The target is a bacterial virulence factor domain-containing protein: MSEYQIMRWREIPSMVIARKGETTIKVMLESRFQEAIDEAAMRLGAIDADAYTSGWNRDPWVEADDSPDVLASRITQELEEDLSVEKLEALLNNIGEK

The starting antibody Fv, numbered sequentially along each chain: VH: EVQLQQSGAELVKAGASVKLSCPASGLPFIPYVSHWVKQRPEQGLEWIGRIYIGYGDTKFDPKFQGKATITADTSSNTAYLQLSSLTSEDTAVYYCARRLAPFIAYWGQGTTLTVSS VL: DIQMTQSSSSFSVSLGDRVTITCKATEDVRNYLAWYQQKPGSAPRLLISGASKLVTGVPSRFSGSGSGKDYTLSITSLQTEDVATYYCQQHNIRLTTFGGGTKLEIK

Co-folded model of the target and the binder:
């Protein structure tokens, strides 16, 4: 069985990591996700090294059937489809509020 | 600790091309953006362009379109700057840099390029 | 494209002075602005990010302020090690630009 996890800055995804045995595949999401992470960091004032680094996290590993490269590509595509430009903007508008 | 170890000084004839390298180490997370900056003797900083490593997407200051090419090798965590059709105006120090959030935070030591006639 | 203008290319200063360096943008850069210090023979060093956030390890006599198109770097009680060239840089647009630099010289 392969496994995957999503790497995020706060709740914004950045990369999918998939593995099976010694094989590890990493696939980056579209550049608009990094742009959203940049804007989130600006709005939160988390732009020094310690604060920015604290924003990175990894989801728990999830088991799946596909090979690591197929799995990483599929999950990346699903994330990109689910998180439209409009949904990312909405996420950004809420990230600075409690 | 983050280190950007730029390639050594270059002396190149006018009309030739040169490729400068900037391997990086010690970054605490995956580096996505690498920048190149030019500084002529006794002059200011000029942004050349940047690459989003992994996607290969590049952007350049209009002054450098057609002059500069930026590439990266993700396996060696190295960014490259290629300059074509060299002239005396290309004599400068060239810095590579990596950003933290939207701001450039890590700089290489610079590579001196001298273009001879 | 956004142009960044630093109104003075150099200042003659004395130790202990309060020094103010300005940076103007042709468009609103929404605080996507940084300040760098560069000493001869060295790479630039990030001082201020996000217009006003002091980078860890930078002395508290440095401060940044401003919004929109107009930004300021201030140095209170200038010290010998502060003699350098200072650059602003914007990131609010897909392209990045530096200001022309302001060199501090002891008179």
């Amino acid at each position: 069985m392969s496994e995957y996890q999503i790497m995020r800055w706060r709740e914004i995804p950045s990369m999918v990591i998939a593995r099976k045995g010694e094989t590890t595949i990493k696939v980056m999401l579209e550049s608009r996700f990094q742009e959203a992470i940049d804007e989130a960091a600006m709005r939160l004032g988390a732009i020094d090294a310690d604060a920015y680094t604290s924003g990175w996290n990894r989801d728990p590993w999830v088991e799946a059937d596909d090979s690591p490269d197929v799995l990483a590509s599929r999950i990346t595509q699903e994330l990109e489809e689910d998180l439209s430009v409009e949904k990312l903007e909405a996420l950004l508008n809420n990230i600075g509020e409690k | 600790e983050v280190q950007l170890q730029q390639s050594g000084a270059e002396l190149v004839k006018a009309g030739a091309s040169v490729k400068l390298s900037c391997p990086a180490s010690g970054l605490p997370f995956i580096p996505y953006v690498s920048h190149w900056v030019k500084q002529r003797p006794e002059q200011g900083l000029e942004w050349i362009g940047r690459i989003y490593i992994g996607y290969g997407d590049t952007k350049f200051d209009p002054k450098f379109q057609g002059k500069a090419t930026i590439t990266a090798d993700t396996s060696s965590n190295t960014a490259y700057l290629q300059l074509s059709s060299l002239t005396s105006e290309d004599t400068a120090v060239y810095y590579c840099a990596r950003r933290l959030a939207p701001f450039i935070a890590y700089w290489g030591q610079g590579t001196t390029l001298t273009v001879s006639s | 494209d956004i142009q960044m203008t630093q109104s003075s290319s150099s200042f003659s200063v004395s130790l202990g002075d309060r020094v103010t360096i300005t940076c103007k943008a042709t468009e609103d850069v929404r605080n996507y602005l940084a300040w760098y210090q560069q000493k001869p023979g060295s790479a630039p060093r990030l001082l201020i990010s996000g217009a006003s956030k002091l980078v860890t390890g930078v002395p508290s006599r440095f401060s940044g302020s401003g919004s929109g198109k107009d930004y300021t770097l201030s140095i209170t009680s200038l010290q010998t090690e502060d003699v350098a060239t200072y650059y602003c840089q914007q990131h609010n647009i897909r392209l990045t630009t530096f200001g022309g630099g302001t060199k501090l010289e002891i008179k």

All structures and binding effects described here were computed, and confirming them would take experiments.

The first variant combined heavy-chain Phe103→Ile + light-chain Tyr32→Leu + light-chain Lys53→Val. Both aromatic rings had rested against target Met42, and the tyrosine had hydrogen-bonded to target Glu39. The lysine had touched target Ile47, formed a salt bridge with Asp48 and hydrogen-bonded to the Gly45 backbone. Together, the substitutions were predicted to impair binding severely. The complex could not be modelled reliably, so the new contacts are unknown, but aliphatic side chains cannot supply those polar bonds.

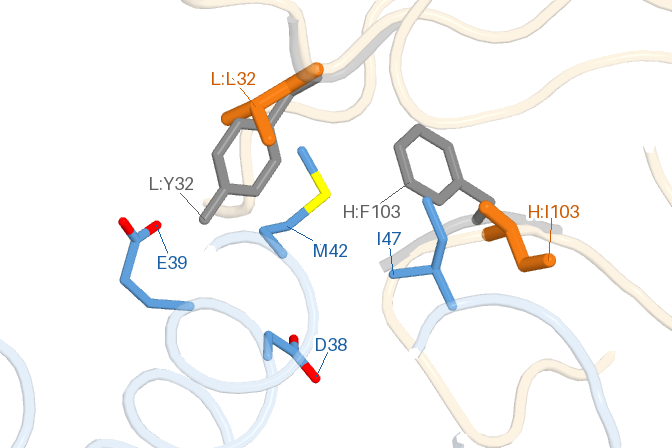
Light-chain Tyr32→Leu + heavy-chain Phe103→Ile are overlaid on the earlier pose, with old side chains gray, new ones orange, and target Asp38, Glu39, Met42 and Ile47 blue. Throughout, dashed lines are the polar contacts of just the one model drawn; the text follows the consensus of the predictions, so the two can differ.

Heavy-chain Ala101→Pro altered a small CDR-H3 residue that lay against target Tyr52. This was predicted to impair binding, and the starting design remained the current lead. Proline kept that contact and added target Asp38, while heavy-chain Pro31 reached target Met28. Despite these additions, the ring may have been too bulky or too rigid for position 101.

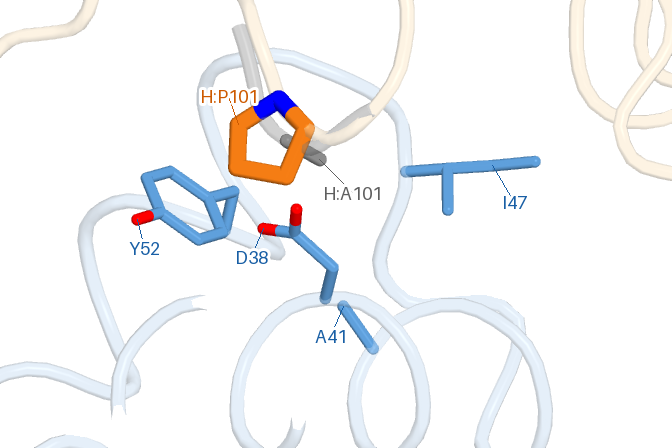
Heavy-chain Ala101→Pro is shown among target Asp38, Ala41, Ile47 and Tyr52.

Light-chain Ile93→Pro replaced a CDR-L3 residue with no consistent target contact. The substitution was predicted to improve binding, and this variant became the current lead. The proline settled against Glu35 in a target helix, and heavy-chain Pro31 again met target Met28. Because proline restricts backbone motion, it may have steadied the loop beside that helix.

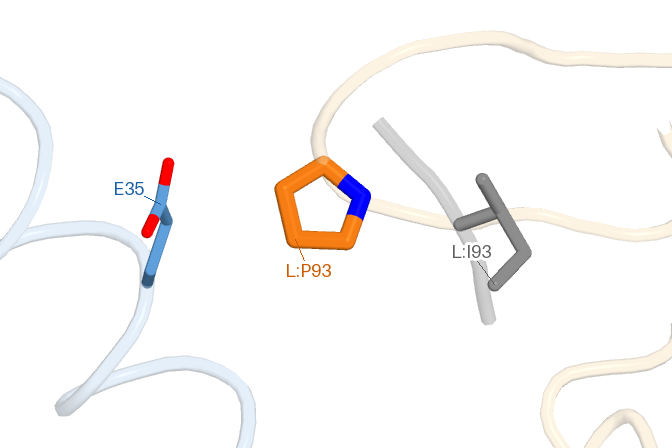
Light-chain Ile93→Pro appears beside target Glu35, with the old binder overlaid on the new pose.

In CDR-H2, heavy-chain Tyr55→Phe removed the hydroxyl from a ring touching target Met28, Glu30 and Ser31. Predicted binding was essentially unchanged, so the substitution was not kept. Phenylalanine touched only Met28, and contacts elsewhere with target Ser31 and Ile47 lapsed. The ring's packing against methionine probably mattered more than its hydroxyl.

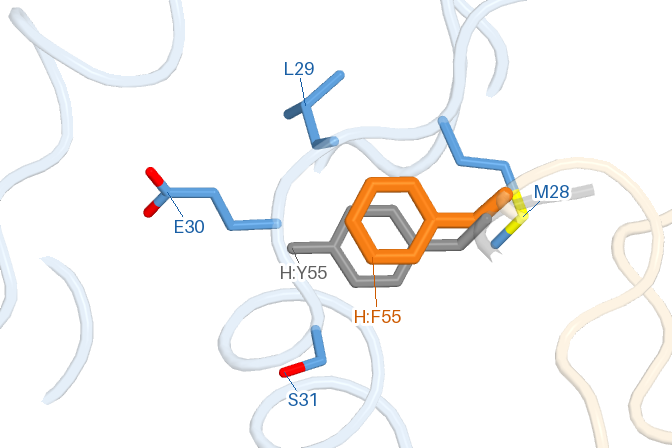
Heavy-chain Tyr55→Phe is shown with target Met28, Leu29, Glu30 and Ser31.

Light-chain Tyr32→Trp enlarged the CDR-L1 ring that hydrogen-bonded to target Glu39 and leaned on Met42. It made little difference to predicted binding, and the current lead kept its tyrosine. Tryptophan spread across target Asp38, Glu39 and Met42 without the hydrogen bond, so broader packing may have roughly offset the lost polar interaction.

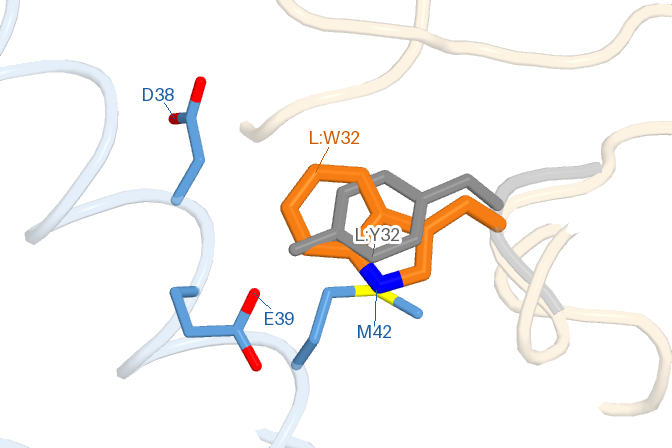
Light-chain Tyr32→Trp is drawn beside target Asp38, Glu39 and Met42.

Heavy-chain Pro102→Arg put a long, positive side chain where a CDR-H3 proline had nestled against target Asp38, Met42 and Ile47. The change was predicted to impair binding. Arginine formed a salt bridge with target Glu39, and CDR-H2 gained hydrogen bonds, but heavy-chain Ala101 and Phe103 and light-chain Pro93 lost packing contacts. The new polar interactions apparently did not repay the disturbance around them.

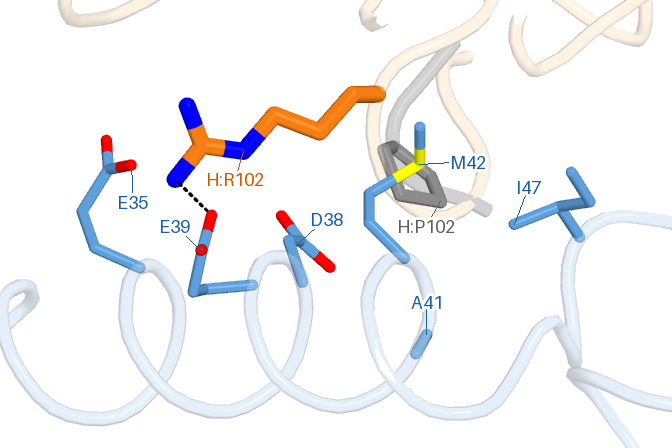
Heavy-chain Pro102→Arg is shown with target residues including Asp38, Glu39, Met42 and Ile47.

Next door, heavy-chain Phe103→Val shrank the side chain lying on target Met42. This variant was predicted to impair binding and was set aside. Valine only grazed target Ile47, light-chain Pro93 left target Glu35, and light-chain Arg30 came close to the similarly charged target Arg43. Valine is hydrophobic, but was probably too short to cover the methionine.

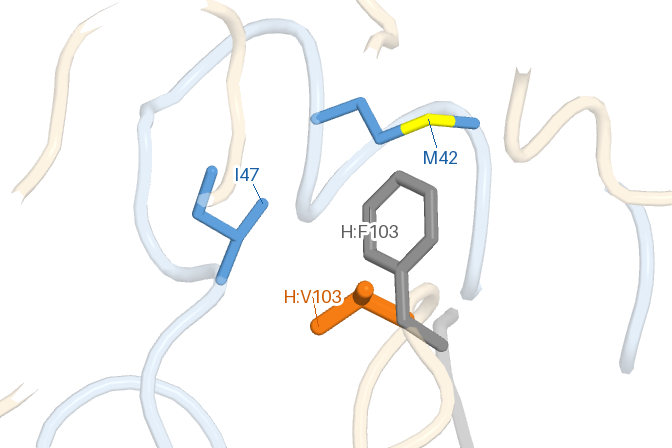
Heavy-chain Phe103→Val appears with target Met42 and Ile47.

Heavy-chain Tyr55→Leu + Pro102→Gly + Tyr106→His changed two loops at once. On the target, the first residue had touched Met28, Glu30 and Ser31, the second Asp38, Met42 and Ile47, and the third, faintly, Ala49. The combination was predicted to impair binding. Leucine lay along target residues 28 to 31, but glycine made only glancing contacts and histidine had no stable partner. Losing proline's packing and rigidity is a plausible cause, though the glycine was never tested alone.

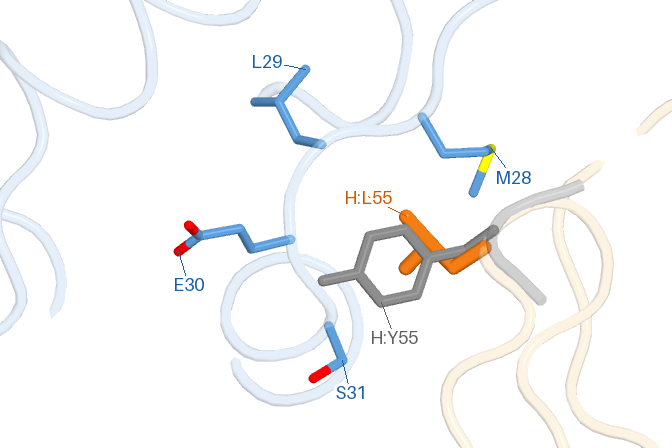
Heavy-chain Tyr55→Leu is drawn with target Met28, Leu29, Glu30 and Ser31.

Another variant carried heavy-chain Pro31→Ile + Tyr55→Phe + Asp57→Lys. The CDR-H1 proline had contacted target Met7, Met28 and Trp56, the tyrosine had met target Met28, Glu30 and Ser31, and the aspartate had no regular partner. This set was predicted to improve binding, and all three substitutions entered the current lead. Phenylalanine now lay on the target's strands at Met15, Lys26, Val27 and Met28, while isoleucine made no lasting contact and lysine merely brushed Met28. Heavy-chain Tyr32 and Tyr52 also gained contacts with that patch. Better burial of its methionines may explain the gain, but Tyr55→Phe alone had been neutral, so no single substitution can take the credit.

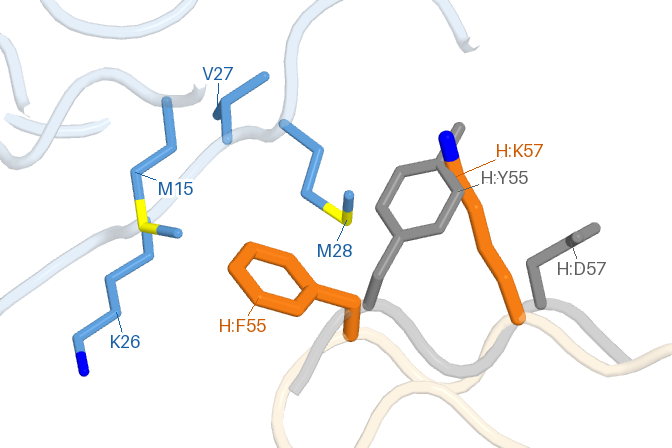
Heavy-chain Tyr55→Phe + Asp57→Lys appear with target Met15, Lys26, Val27 and Met28, with the old binder overlaid on the new pose.

Heavy-chain Gly54→Asp added a negative charge at a CDR-H2 position that had no persistent target contact. It was predicted to improve binding and was carried forward into the current lead. The aspartate formed a salt bridge with target Lys26. Heavy-chain Ile31 also gained target Met15 and Trp56, while heavy-chain Phe29 and Tyr32 lost their methionine contacts. The charge pair likely helped, particularly since replacing glycine sacrificed no side-chain packing at that position.

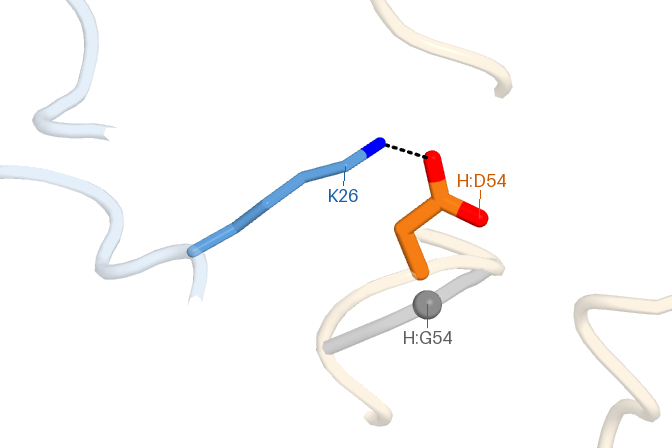
Heavy-chain Gly54→Asp is shown beside target Lys26.

Heavy-chain Ala101→Leu enlarged the residue that now touched target Ile47 and Tyr52. The larger side chain was predicted to impair binding, even though it kept both partners and added target Asp38 and Ala41. The contacts alone do not explain this, but together with the earlier proline result it suggests a space best suited to a methyl group.

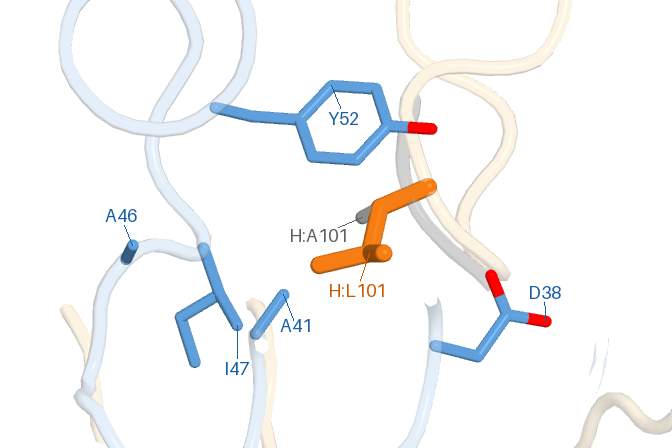
Heavy-chain Ala101→Leu is drawn among target Asp38, Ala41, Ala46, Ile47 and Tyr52.

Heavy-chain Phe55→Trp + Leu100→Thr + Ala101→Val involved two hydrophobic patches. The phenylalanine had covered target Met15 and Lys26 through Met28, the leucine target Asp48, Ala49 and Tyr52, and the alanine target Ile47 and Tyr52. These changes were predicted to impair binding greatly. Tryptophan retained only Met28, threonine lost Asp48, and valine exchanged Ile47 for Ala41. A poorer fit at both patches seems likely, although the individual effects cannot be separated.

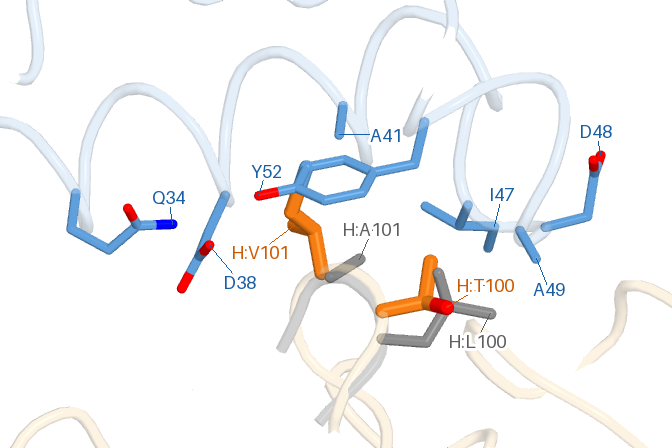
Heavy-chain Leu100→Thr + Ala101→Val appear with target residues including Ala41, Ile47, Asp48, Ala49 and Tyr52.

Heavy-chain Pro102→Arg was then tried in the current lead, where the proline rested on target Asp38. Here it was predicted to impair binding sharply. Arginine still touched Asp38 and hydrogen-bonded to the target Glu35 backbone. However, heavy-chain Arg99 lost its salt bridge to target Asp38, light-chain Arg30 lost its bridge to target Glu39, and heavy-chain Ala101 left target Ile47. As before, the newcomer seems to have gained contacts at its neighbours' expense.

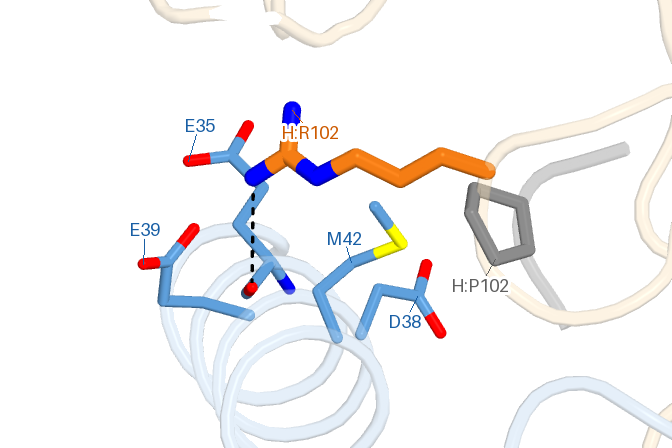
Heavy-chain Pro102→Arg is shown with target Glu35, Asp38, Glu39 and Met42.

Light-chain Tyr32→Trp also returned, now replacing a tyrosine that touched target Met42 and hydrogen-bonded to both the side chain and backbone of Glu39. This time it was predicted to impair binding. Tryptophan again covered target Asp38, Glu39 and Met42 without hydrogen bonds. The once-neutral exchange may have become costly because the tyrosine was now better anchored.

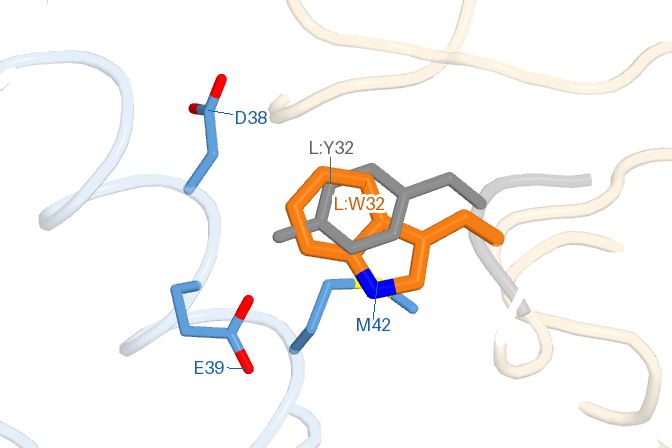
Light-chain Tyr32→Trp appears alongside target Asp38, Glu39 and Met42.

Heavy-chain Phe103→Pro replaced the aromatic partner of target Met42. The substitution was predicted to impair binding by a wide margin. Proline scarcely reached target Ile47, and the antibody shifted on the target, breaking the salt bridge between heavy-chain Asp54 and target Lys26. Like the valine result, this suggests that the phenyl ring helped position the wider interface.

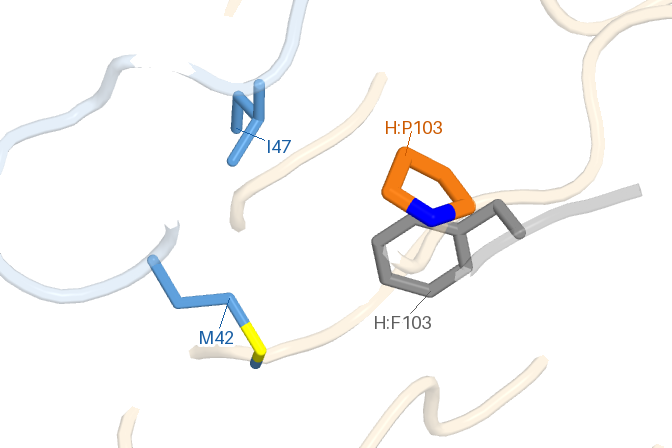
Heavy-chain Phe103→Pro is drawn with target Met42 and Ile47.

Heavy-chain Phe29→Leu + Ala101→Leu + Pro102→Arg changed a CDR-H1 residue lacking stable contacts, the alanine against target Ile47 and Tyr52, and the proline against target Asp38. The trio was predicted to impair binding, leaving the current lead in place. Heavy-chain Leu29 reached target Tyr52, and Leu101 added target Asp38 and Ala41. The new arginine formed a salt bridge with Asp38 while heavy-chain Arg99 lost its own. Both CDR-H3 substitutions had been unfavorable alone and probably contributed here.

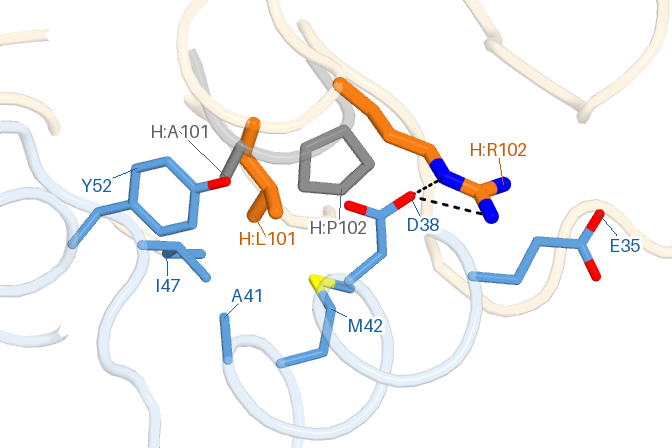
Heavy-chain Ala101→Leu + Pro102→Arg are shown with target residues including Asp38, Ala41, Ile47 and Tyr52.

The best design overall carried heavy-chain Pro31→Ile + Gly54→Asp + Tyr55→Phe + Asp57→Lys together with light-chain Ile93→Pro, and was predicted to bind far better than the starting antibody.

Its sequence: VH: EVQLQQSGAELVKAGASVKLSCPASGLPFIIYVSHWVKQRPEQGLEWIGRIYIDFGKTKFDPKFQGKATITADTSSNTAYLQLSSLTSEDTAVYYCARRLAPFIAYWGQGTTLTVSS VL: DIQMTQSSSSFSVSLGDRVTITCKATEDVRNYLAWYQQKPGSAPRLLISGASKLVTGVPSRFSGSGSGKDYTLSITSLQTEDVATYYCQQHNPRLTTFGGGTKLEIK

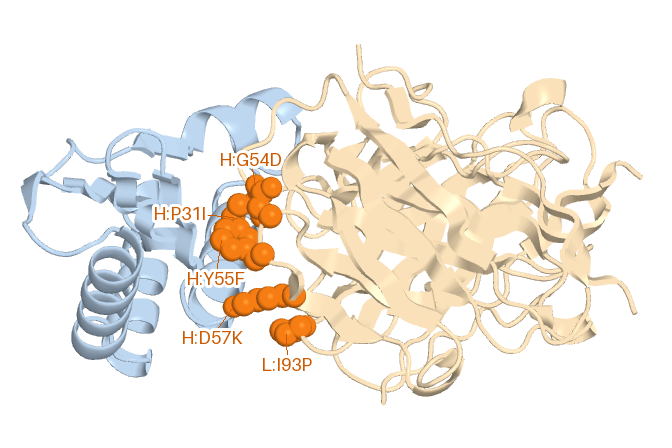
The final complex is shown with the target pale blue, the antibody pale orange, and side chains that differ from the start as orange spheres.

Against the target's strands, the predictions favored hydrophobic side chains with a charge pair alongside. Heavy-chain Ile30, Ile31, Tyr52 and Phe55 together covered target Met7, Met15, Met28 and Trp56, while heavy-chain Asp54 paired with target Lys26. The target's acidic residues were matched by positive or hydrogen-bonding partners: heavy-chain Arg99 for Asp38, light-chain Arg30 and Tyr32 for Glu39, and light-chain Lys53 for Asp48. Proline was preferred at light-chain 93, against target Glu35.

In heavy-chain CDR-H3, the predictions favored keeping hydrophobic Leu100 and small Ala101 against target Tyr52, compact Pro102 against target Asp38, and aromatic Phe103 against target Met42. They argued against added bulk at 101, arginine at 102 and loss of the aromatic ring at 103, and more generally against new contacts that displace established packing or salt bridges.